The target was Na+/H+ antiporter subunit E from Marinilabiliaceae, possibly a single domain of it: MRLIKKIYLIISFVIYYLMKLIQANLHIAYDILSPRIRVNPGFVWISLQVNTNAGILLLSNLLSMTPGTLSIEVSPDKKKLLVHCLYIKNELDIVADIEGMQKRIIELTQ

The starting design was a 78-residue minibinder: DKKLEALLLLLLFMFLMANVAQAAVYKAAKKSYKKLKDPPPEAREEYERDVNDEAREAFISPKKPFRSLFRKFFRKFF

Co-folded model of the target and the binder:
Amino acid sequence: MRLIKKIYLIISFVIYYLMKLIQANLHIAYDILSPRIRVNPGFVWISLQVNTNAGILLLSNLLSMTPGTLSIEVSPDKKKLLVHCLYIKNELDIVADIEGMQKRIIELTQ
Amino acid sequence: DKKLEALLLLLLFMFLMANVAQAAVYKAAKKSYKKLKDPPPEAREEYERDVNDEAREAFISPKKPFRSLFRKFFRKFF
């Protein structure tokens, strides 16, 4: 195992998450300034690709810290995560973003 | 300079407002979570409706005063 690779993955993940966080905040800020109501809240089940308890906890916390998403519960079989989304019409984009985040978490925790 | 500082302060306000709204949704989700313990079949639908309604209220309700504050702040610095 190479420590340099692990450090690189951590730094890359931090940058990745900060960019996603900025994007989420700008989206919400744009919506607040818009006279049109764009909020369309709903719930979605996300397939968990992360299979460690630490990875699931990290994913859940990061989603809840990101404005517009909130992790509600993990299914009893730990195969799905229930997420509340402010913008359910963006569901495909949210699913893709969470899958990308899961891939990076898998690399960090394994 | 002053314009950059004003922009950064505005982004901070936008960030804080987004997080306040998210915190309201979190509180509603946690408060209503008891409805999922040993639920009848419709309890989940009621839970989801309650959380979604709170999300709309938490986000829509502050929208007008935030836009007013934003215009006032923006005109002062830009």
């Amino acid at each position: 195992m190479r420590l340099i690779k692990k450090i690189y993955l951590i730094i890359s993940f931090v940058i990745y998450y900060l960019m996603k966080l900025i994007q989420a905040n700008l989206h919400i800020a744009y919506d607040i300034l818009s006279p049109r109501i764009r909020v369309n809240p709903g719930f979605v089940w996300i397939s968990l690709q992360v299979n460690t308890n630490a990875g699931i906890l990290l994913l859940s916390n990061l989603l809840s810290m990101t404005p517009g998403t909130l992790s509600i519960e993990v299914s009893p079989d730990k195969k799905k995560l229930l997420v509340h989304c402010l913008y359910i019409k963006n569901e495909l984009d949210i699913v893709a973003d969470i899958e990308g985040m899961q891939k990076r978490i898998i690399e960090l925790t394994q | 300079d002053k314009k950059l500082e004003a922009l950064l302060l505005l982004l901070l306000f936008m960030f804080l407002m987004a997080n306040v709204a998210q915190a309201a949704v979190y509180k509603a989700a946690k408060k209503s979570y008891k409805k999922l313990k040993d639920p009848p079949p419709e309890a989940r639908e009621e839970y989801e409706r309650d959380v979604n309604d709170e999300a709309r209220e938490a986000f829509i309700s502050p929208k007008k005063p935030f836009r007013s504050l934003f215009r006032k702040f923006f005109r002062k610095f830009f």

The site on the target included a largely hydrophobic helical stretch from I22 to L33, a loop running on through I37, V39 and P41, a segment from S64 to G68, and strands carrying F43, L70, I72 and H84. The binder laid two helices across it. All structures and binding effects here were model predictions, and experiments might show otherwise. Each mutant was built on the best design so far, called the reference, and compared with it.

In the mutant with F to Q at position 15 and V to I at position 25, predicted binding was weaker than in the reference, the starting design. Both positions lay in the binder's first helix, where F15 had rested against the target's N25, and V25 had only grazed the target's L70 and H84. The mutant could not be placed reliably on the target. Losing the broad aromatic surface may have mattered, but the two replacements could not be judged separately.

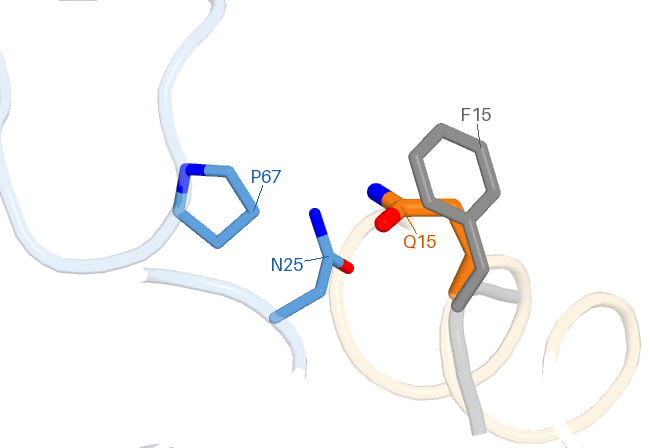
F to Q at position 15, laid onto the earlier design's pose near the target's N25 and P67, with the old side chain gray, the new one orange and target residues blue. Throughout, dashed lines are the polar contacts of just the one model drawn; some don't hold up in repeat predictions, and the text doesn't count them.

Replacing A with L at position 18 brought a decline in predicted binding. The binder's A18 had sat against the target's I28 and P67, and with leucine no dependable arrangement emerged. Alanine lets a helix approach its partner closely, so the larger side chain probably lacked room.

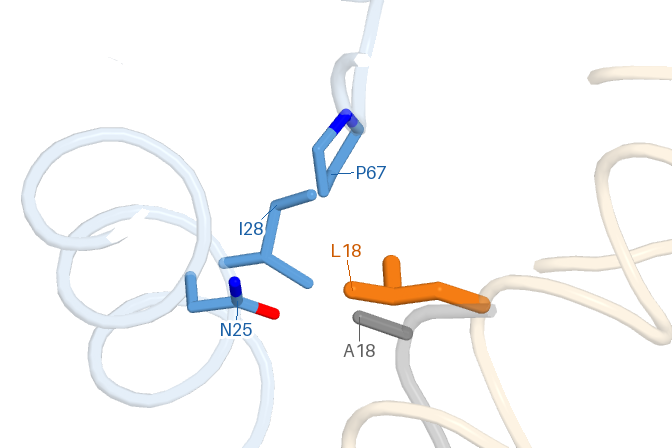
A to L at position 18, with the target's N25, I28 and P67.

The mutant with K to M at position 63 was dropped, as it was predicted to bind worse. From the second helix, K63 had formed a salt bridge with the target's D31, hydrogen-bonded to the backbone of D31, S34 and R36, and leaned on I32. Methionine has similar reach but no charged amino group. The mutant's placement was uncertain, which suggested that this polar anchor was needed.

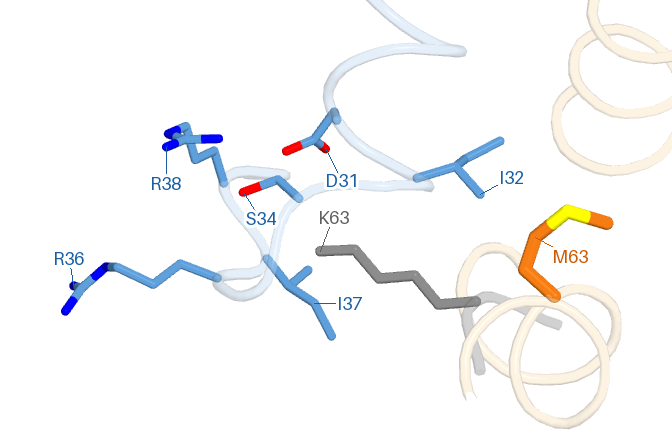
K to M at position 63, with the target's D31, I32, S34, R36, I37 and R38.

The binder bearing E to L at position 48 was predicted to engage the target less tightly than the reference did. Its E48 had lain against the target's F43. Leucine might seem a natural partner for an aromatic ring, yet no trustworthy complex resulted, and the old contact did not explain why.

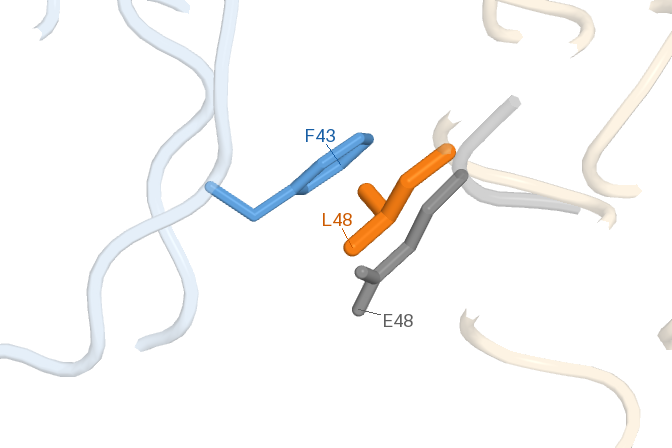
E to L at position 48, laid onto the earlier design's pose beside the target's F43.

With L to F at position 11, the modelled association was weaker than in the reference. The binder's L11 had just brushed the target's L26, and the mutant found no well-defined position. A rigid ring may have fitted poorly at this edge, though so faint a contact offered little evidence.

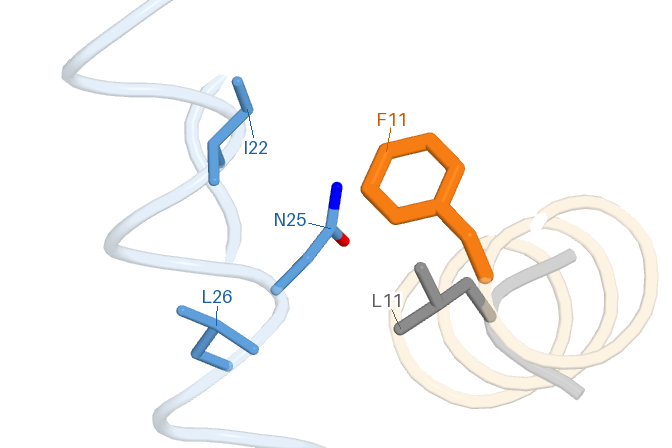
L to F at position 11, with the target's I22, N25 and L26.

Changing M to K at position 14 produced a large decline in predicted binding. The binder's M14 had covered A29 on the target's helix, and with lysine the docking became unreliable. A charge pressed against a nonpolar surface gives up water and gets little in return, which was the likely cost.

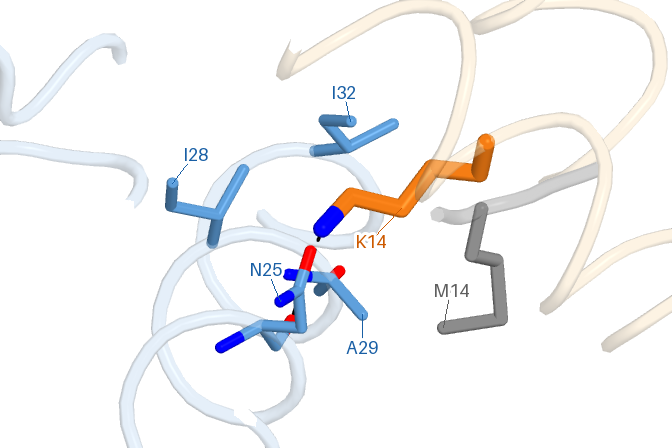
M to K at position 14, with the target's N25, I28, A29 and I32.

The mutant combining Y to K at position 26, A to V at position 29 and S to L at position 32 was predicted to bind better and became the reference. K26 preserved the tyrosine's contact with the target's L70 and added hydrogen bonds to the backbone of S64 and T66. V29 settled against the target's L70 and H84, where alanine had only skimmed L70 and I72. Position 32 made no lasting contact in either form.

Elsewhere, the binder's M17 reached the target's I32 and L33, and its A18 traded P67 for A29. The binder's Q22 lost its hydrogen bond to T69, and Y47 left F43. The lysine's polar tip and the valine's extra bulk were both plausible contributors, but neither was tested alone.

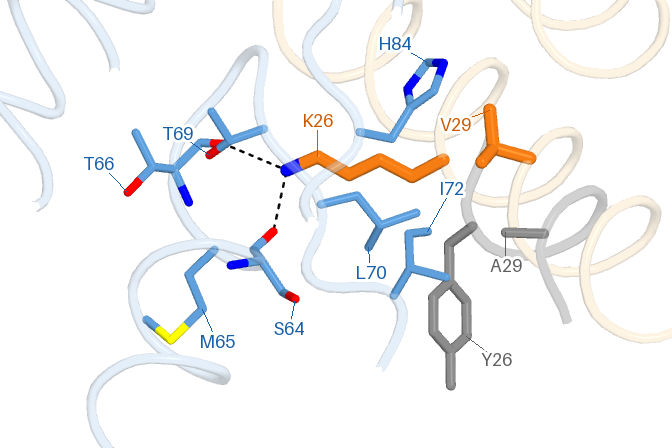
Y to K at position 26 and A to V at position 29, with the target's S64, M65, T66, T69, L70, I72 and H84.

The binder bearing N to V at position 52 and K to T at position 63 was predicted to hold the target far less tightly than the reference did. N52 had nestled against the target's P41 and F43 while hydrogen-bonding to H84. Valine could not supply that bond, and threonine was too short and uncharged to copy the lysine's hold on the target's D31 and nearby backbone. No credible complex emerged, and either loss could have been responsible.

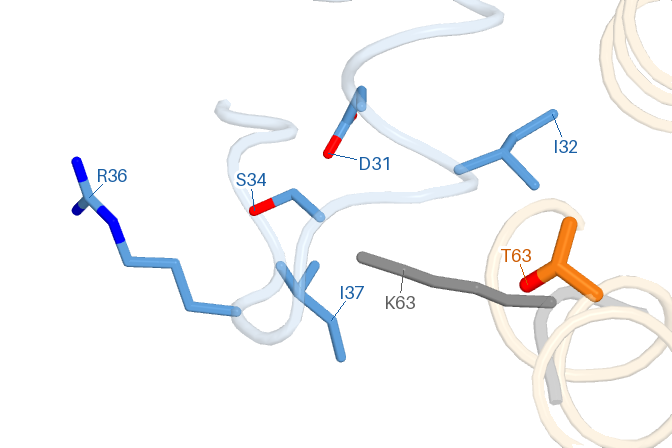
K to T at position 63, with the target's D31, I32, S34, R36 and I37.

In the mutant with R to Y at position 56, predicted binding was about as strong as in the reference, which stayed in place. Arginine had touched the target's P41, while tyrosine spread across I37, V39 and P41. The ring suited this nonpolar loop, but wider contact did not by itself bring a gain.

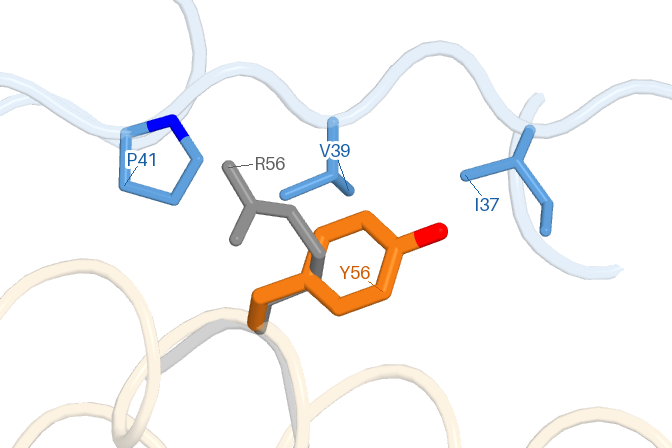
R to Y at position 56, with the target's I37, V39 and P41.

A change of N to K at position 52 led to a steep decline in predicted binding, and left the binder's location in doubt. Lysine can donate hydrogen bonds, but it is longer than asparagine and charged. Together with the valine mutant, this suggested that the spot by the target's P41, F43 and H84 favored a compact, neutral, polar side chain.

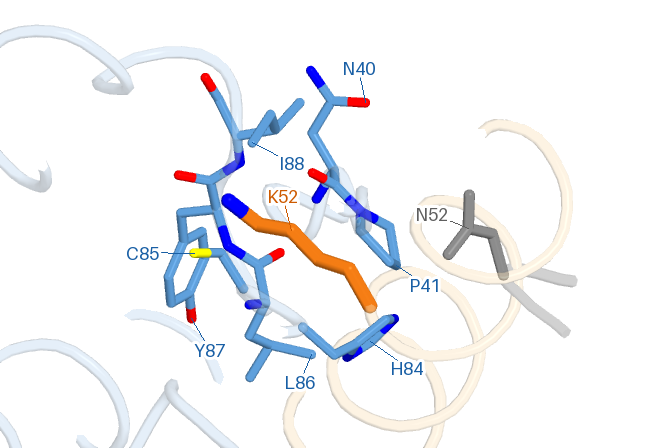
N to K at position 52, laid onto the earlier design's pose with the target's N40, P41, H84, C85, L86, Y87 and I88.

The mutant with R to Y at position 56 and F to L at position 66 was kept as the new reference, with better predicted binding. Y56 again covered the target's I37, V39 and P41, and L66 touched I32 as phenylalanine had. The binder's R67 gave up contact with I32 and gained a hydrogen bond to the backbone of S34. Its A18 shifted from the target's A29 to N25, and K26 lost its bond to T66. Since the tyrosine alone had made no difference, the leucine probably mattered, by itself or in combination, perhaps by letting the second helix seat differently.

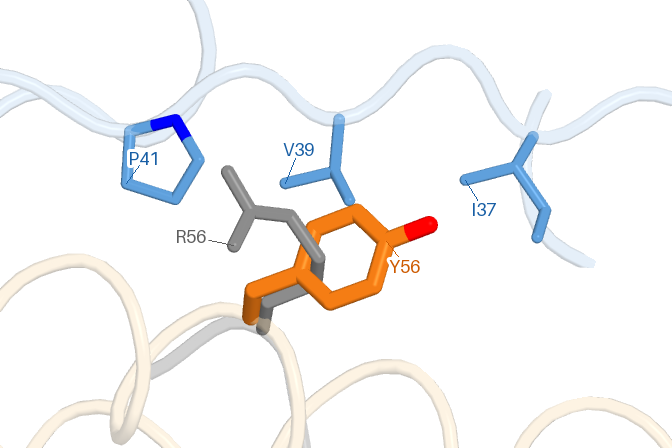
R to Y at position 56, with the target's I37, V39 and P41.

The binder bearing M to I at position 17 and Y to I at position 56 was predicted to engage less tightly than the reference did. I17 retained the methionine's contacts with the target's I32 and L33, while I56 kept V39 and P41 but no longer reached I37. The binder's A18 regained the target's A29, and R67 lost its bond to S34. Reduced loop coverage or the stiffer, branched side chain at 17 could each have contributed.

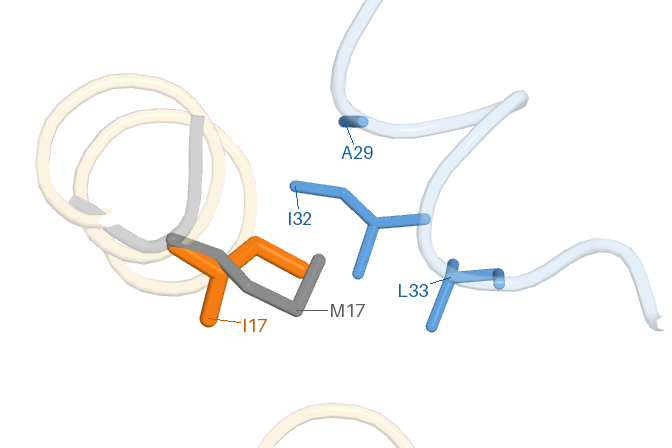
M to I at position 17, with the target's A29, I32 and L33.

With E to W at position 48, N to Y at position 52 and Y to I at position 56, predicted binding was far weaker than in the reference. Glutamate and asparagine had both touched the target's F43, and tyrosine had covered the neighboring loop. The mutant had no convincing placement. Two large rings may have crowded F43 and disrupted the bond to the target's H84, although no single replacement could be blamed.

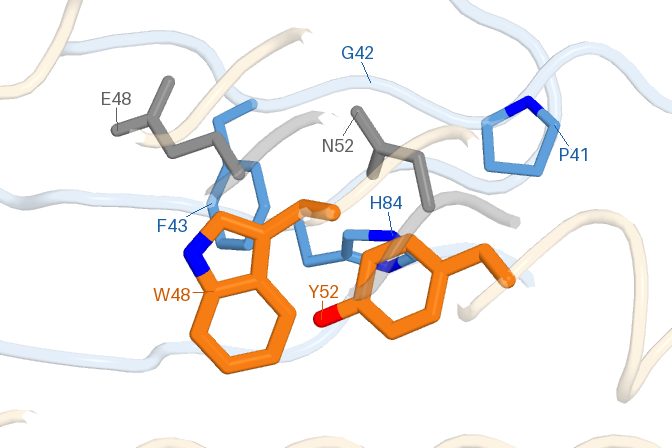
N to Y at position 52 and E to W at position 48, laid onto the earlier design's pose with the target's P41, G42, F43 and H84.

Replacing Q with D at position 22 brought an improvement in predicted binding, and this mutant became the reference. Like glutamine, aspartate touched the target's P67 and hydrogen-bonded to the backbone of G68. The differences lay elsewhere: the binder's K26 gained backbone hydrogen bonds to the target's T66 and T69, and R67 gained one to I32. Lying a helical turn from K26, the short, negative side chain may have helped to position that lysine.

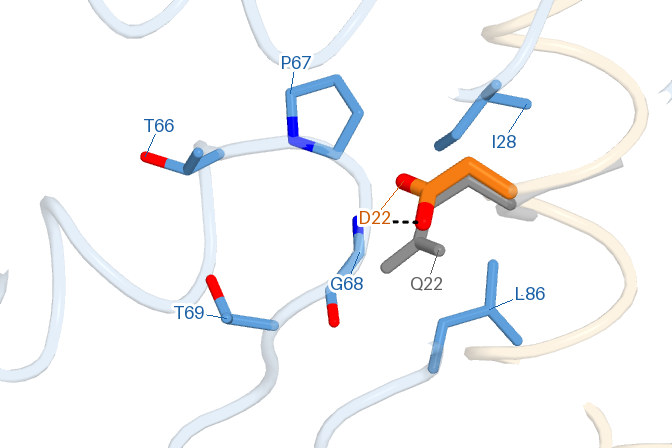
Q to D at position 22, with the target's I28, T66, P67, G68, T69 and L86.

The mutant with K to E at position 35 and P to K at position 65 showed neither gain nor loss in predicted binding and was not carried forward. Neither position contacted the target consistently, before or after, which probably explained the tolerance. The bond from the binder's R67 to the target's I32 disappeared at no evident cost.

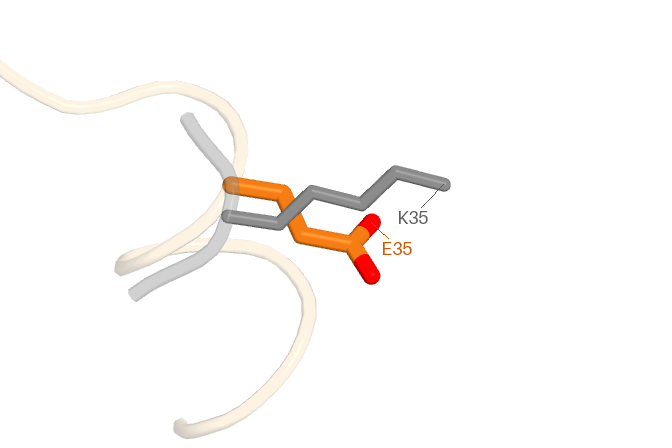
K to E at position 35, with no target residue close enough to be drawn.

The binder bearing V to Y at position 51 and I to F at position 60 was predicted to grip the target far less tightly than the reference did. V51 had rested on the target's F43, but tyrosine found no stable partner, and position 60 moved from the target's I37 to V39. The binder's N52 lost F43 and Y56 lost P41, although its V29 picked up F43. The added bulk seemed to have unseated the second helix, with neither ring's share established.

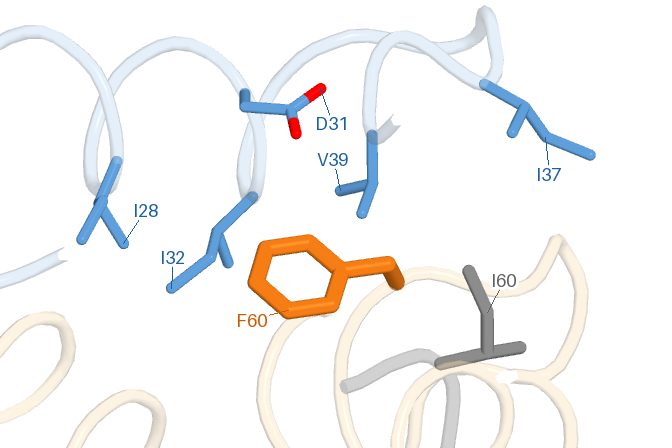
I to F at position 60, with the target's I28, D31, I32, I37 and V39.

In the mutant with M to L at position 14, A to L at position 18 and F to R at position 59, predicted binding was much weaker than in the reference, and no reliable complex formed. M14 had touched the target's A29, and A18 had fitted against N25, I28 and A29. F59 had sat among the target's I28, D31, I32, V39 and L86, a mostly nonpolar setting likely to disfavor arginine. Leucine at 18 had already fared worse alone, however, so the loss could not be assigned to position 59.

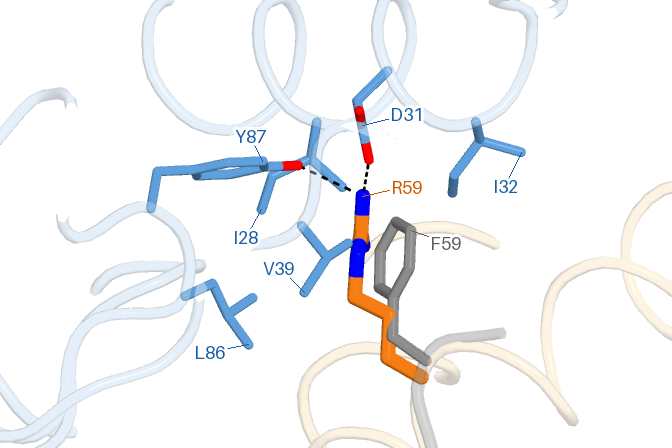
F to R at position 59, with the target's I28, D31, I32, V39, L86 and Y87.

The best design overall was therefore the one that gained D at position 22, and it also carried K26, V29, L32, Y56 and L66. It had a confidently modelled interface and far better predicted binding than the start. Its sequence was: DKKLEALLLLLLFMFLMANVADAAVKKAVKKLYKKLKDPPPEAREEYERDVNDEAYEAFISPKKPLRSLFRKFFRKFF

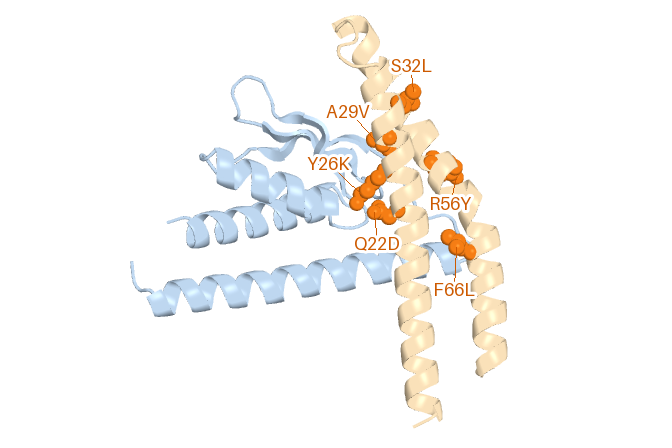
The final complex, with the target pale blue, the binder pale orange and the side chains that differ from the start as orange spheres.

Against the target's helix, the predictions favored a nonpolar binder surface, with methionine at 14 and 17, phenylalanine at 15 and 59, leucine at 66 and a small alanine at 18. Around it they favored well-placed polar groups: K63 at the target's D31 and nearby backbone, N52 at H84, and D22 with K26 along the backbone from S64 to T69. The best design also used modest hydrophobic side chains at 29, 51 and 60 and tyrosine over the loop at 56, though the support for these came from combined replacements.

The predictions disfavored a positive charge at 14, extra bulk at 11 or 18, leucine in place of E48, and every tested replacement of N52 or K63. Mutants that brought large rings near the target's F43 also fared poorly, so a close fit that preserved the polar anchors appeared to count for more than added hydrophobic bulk.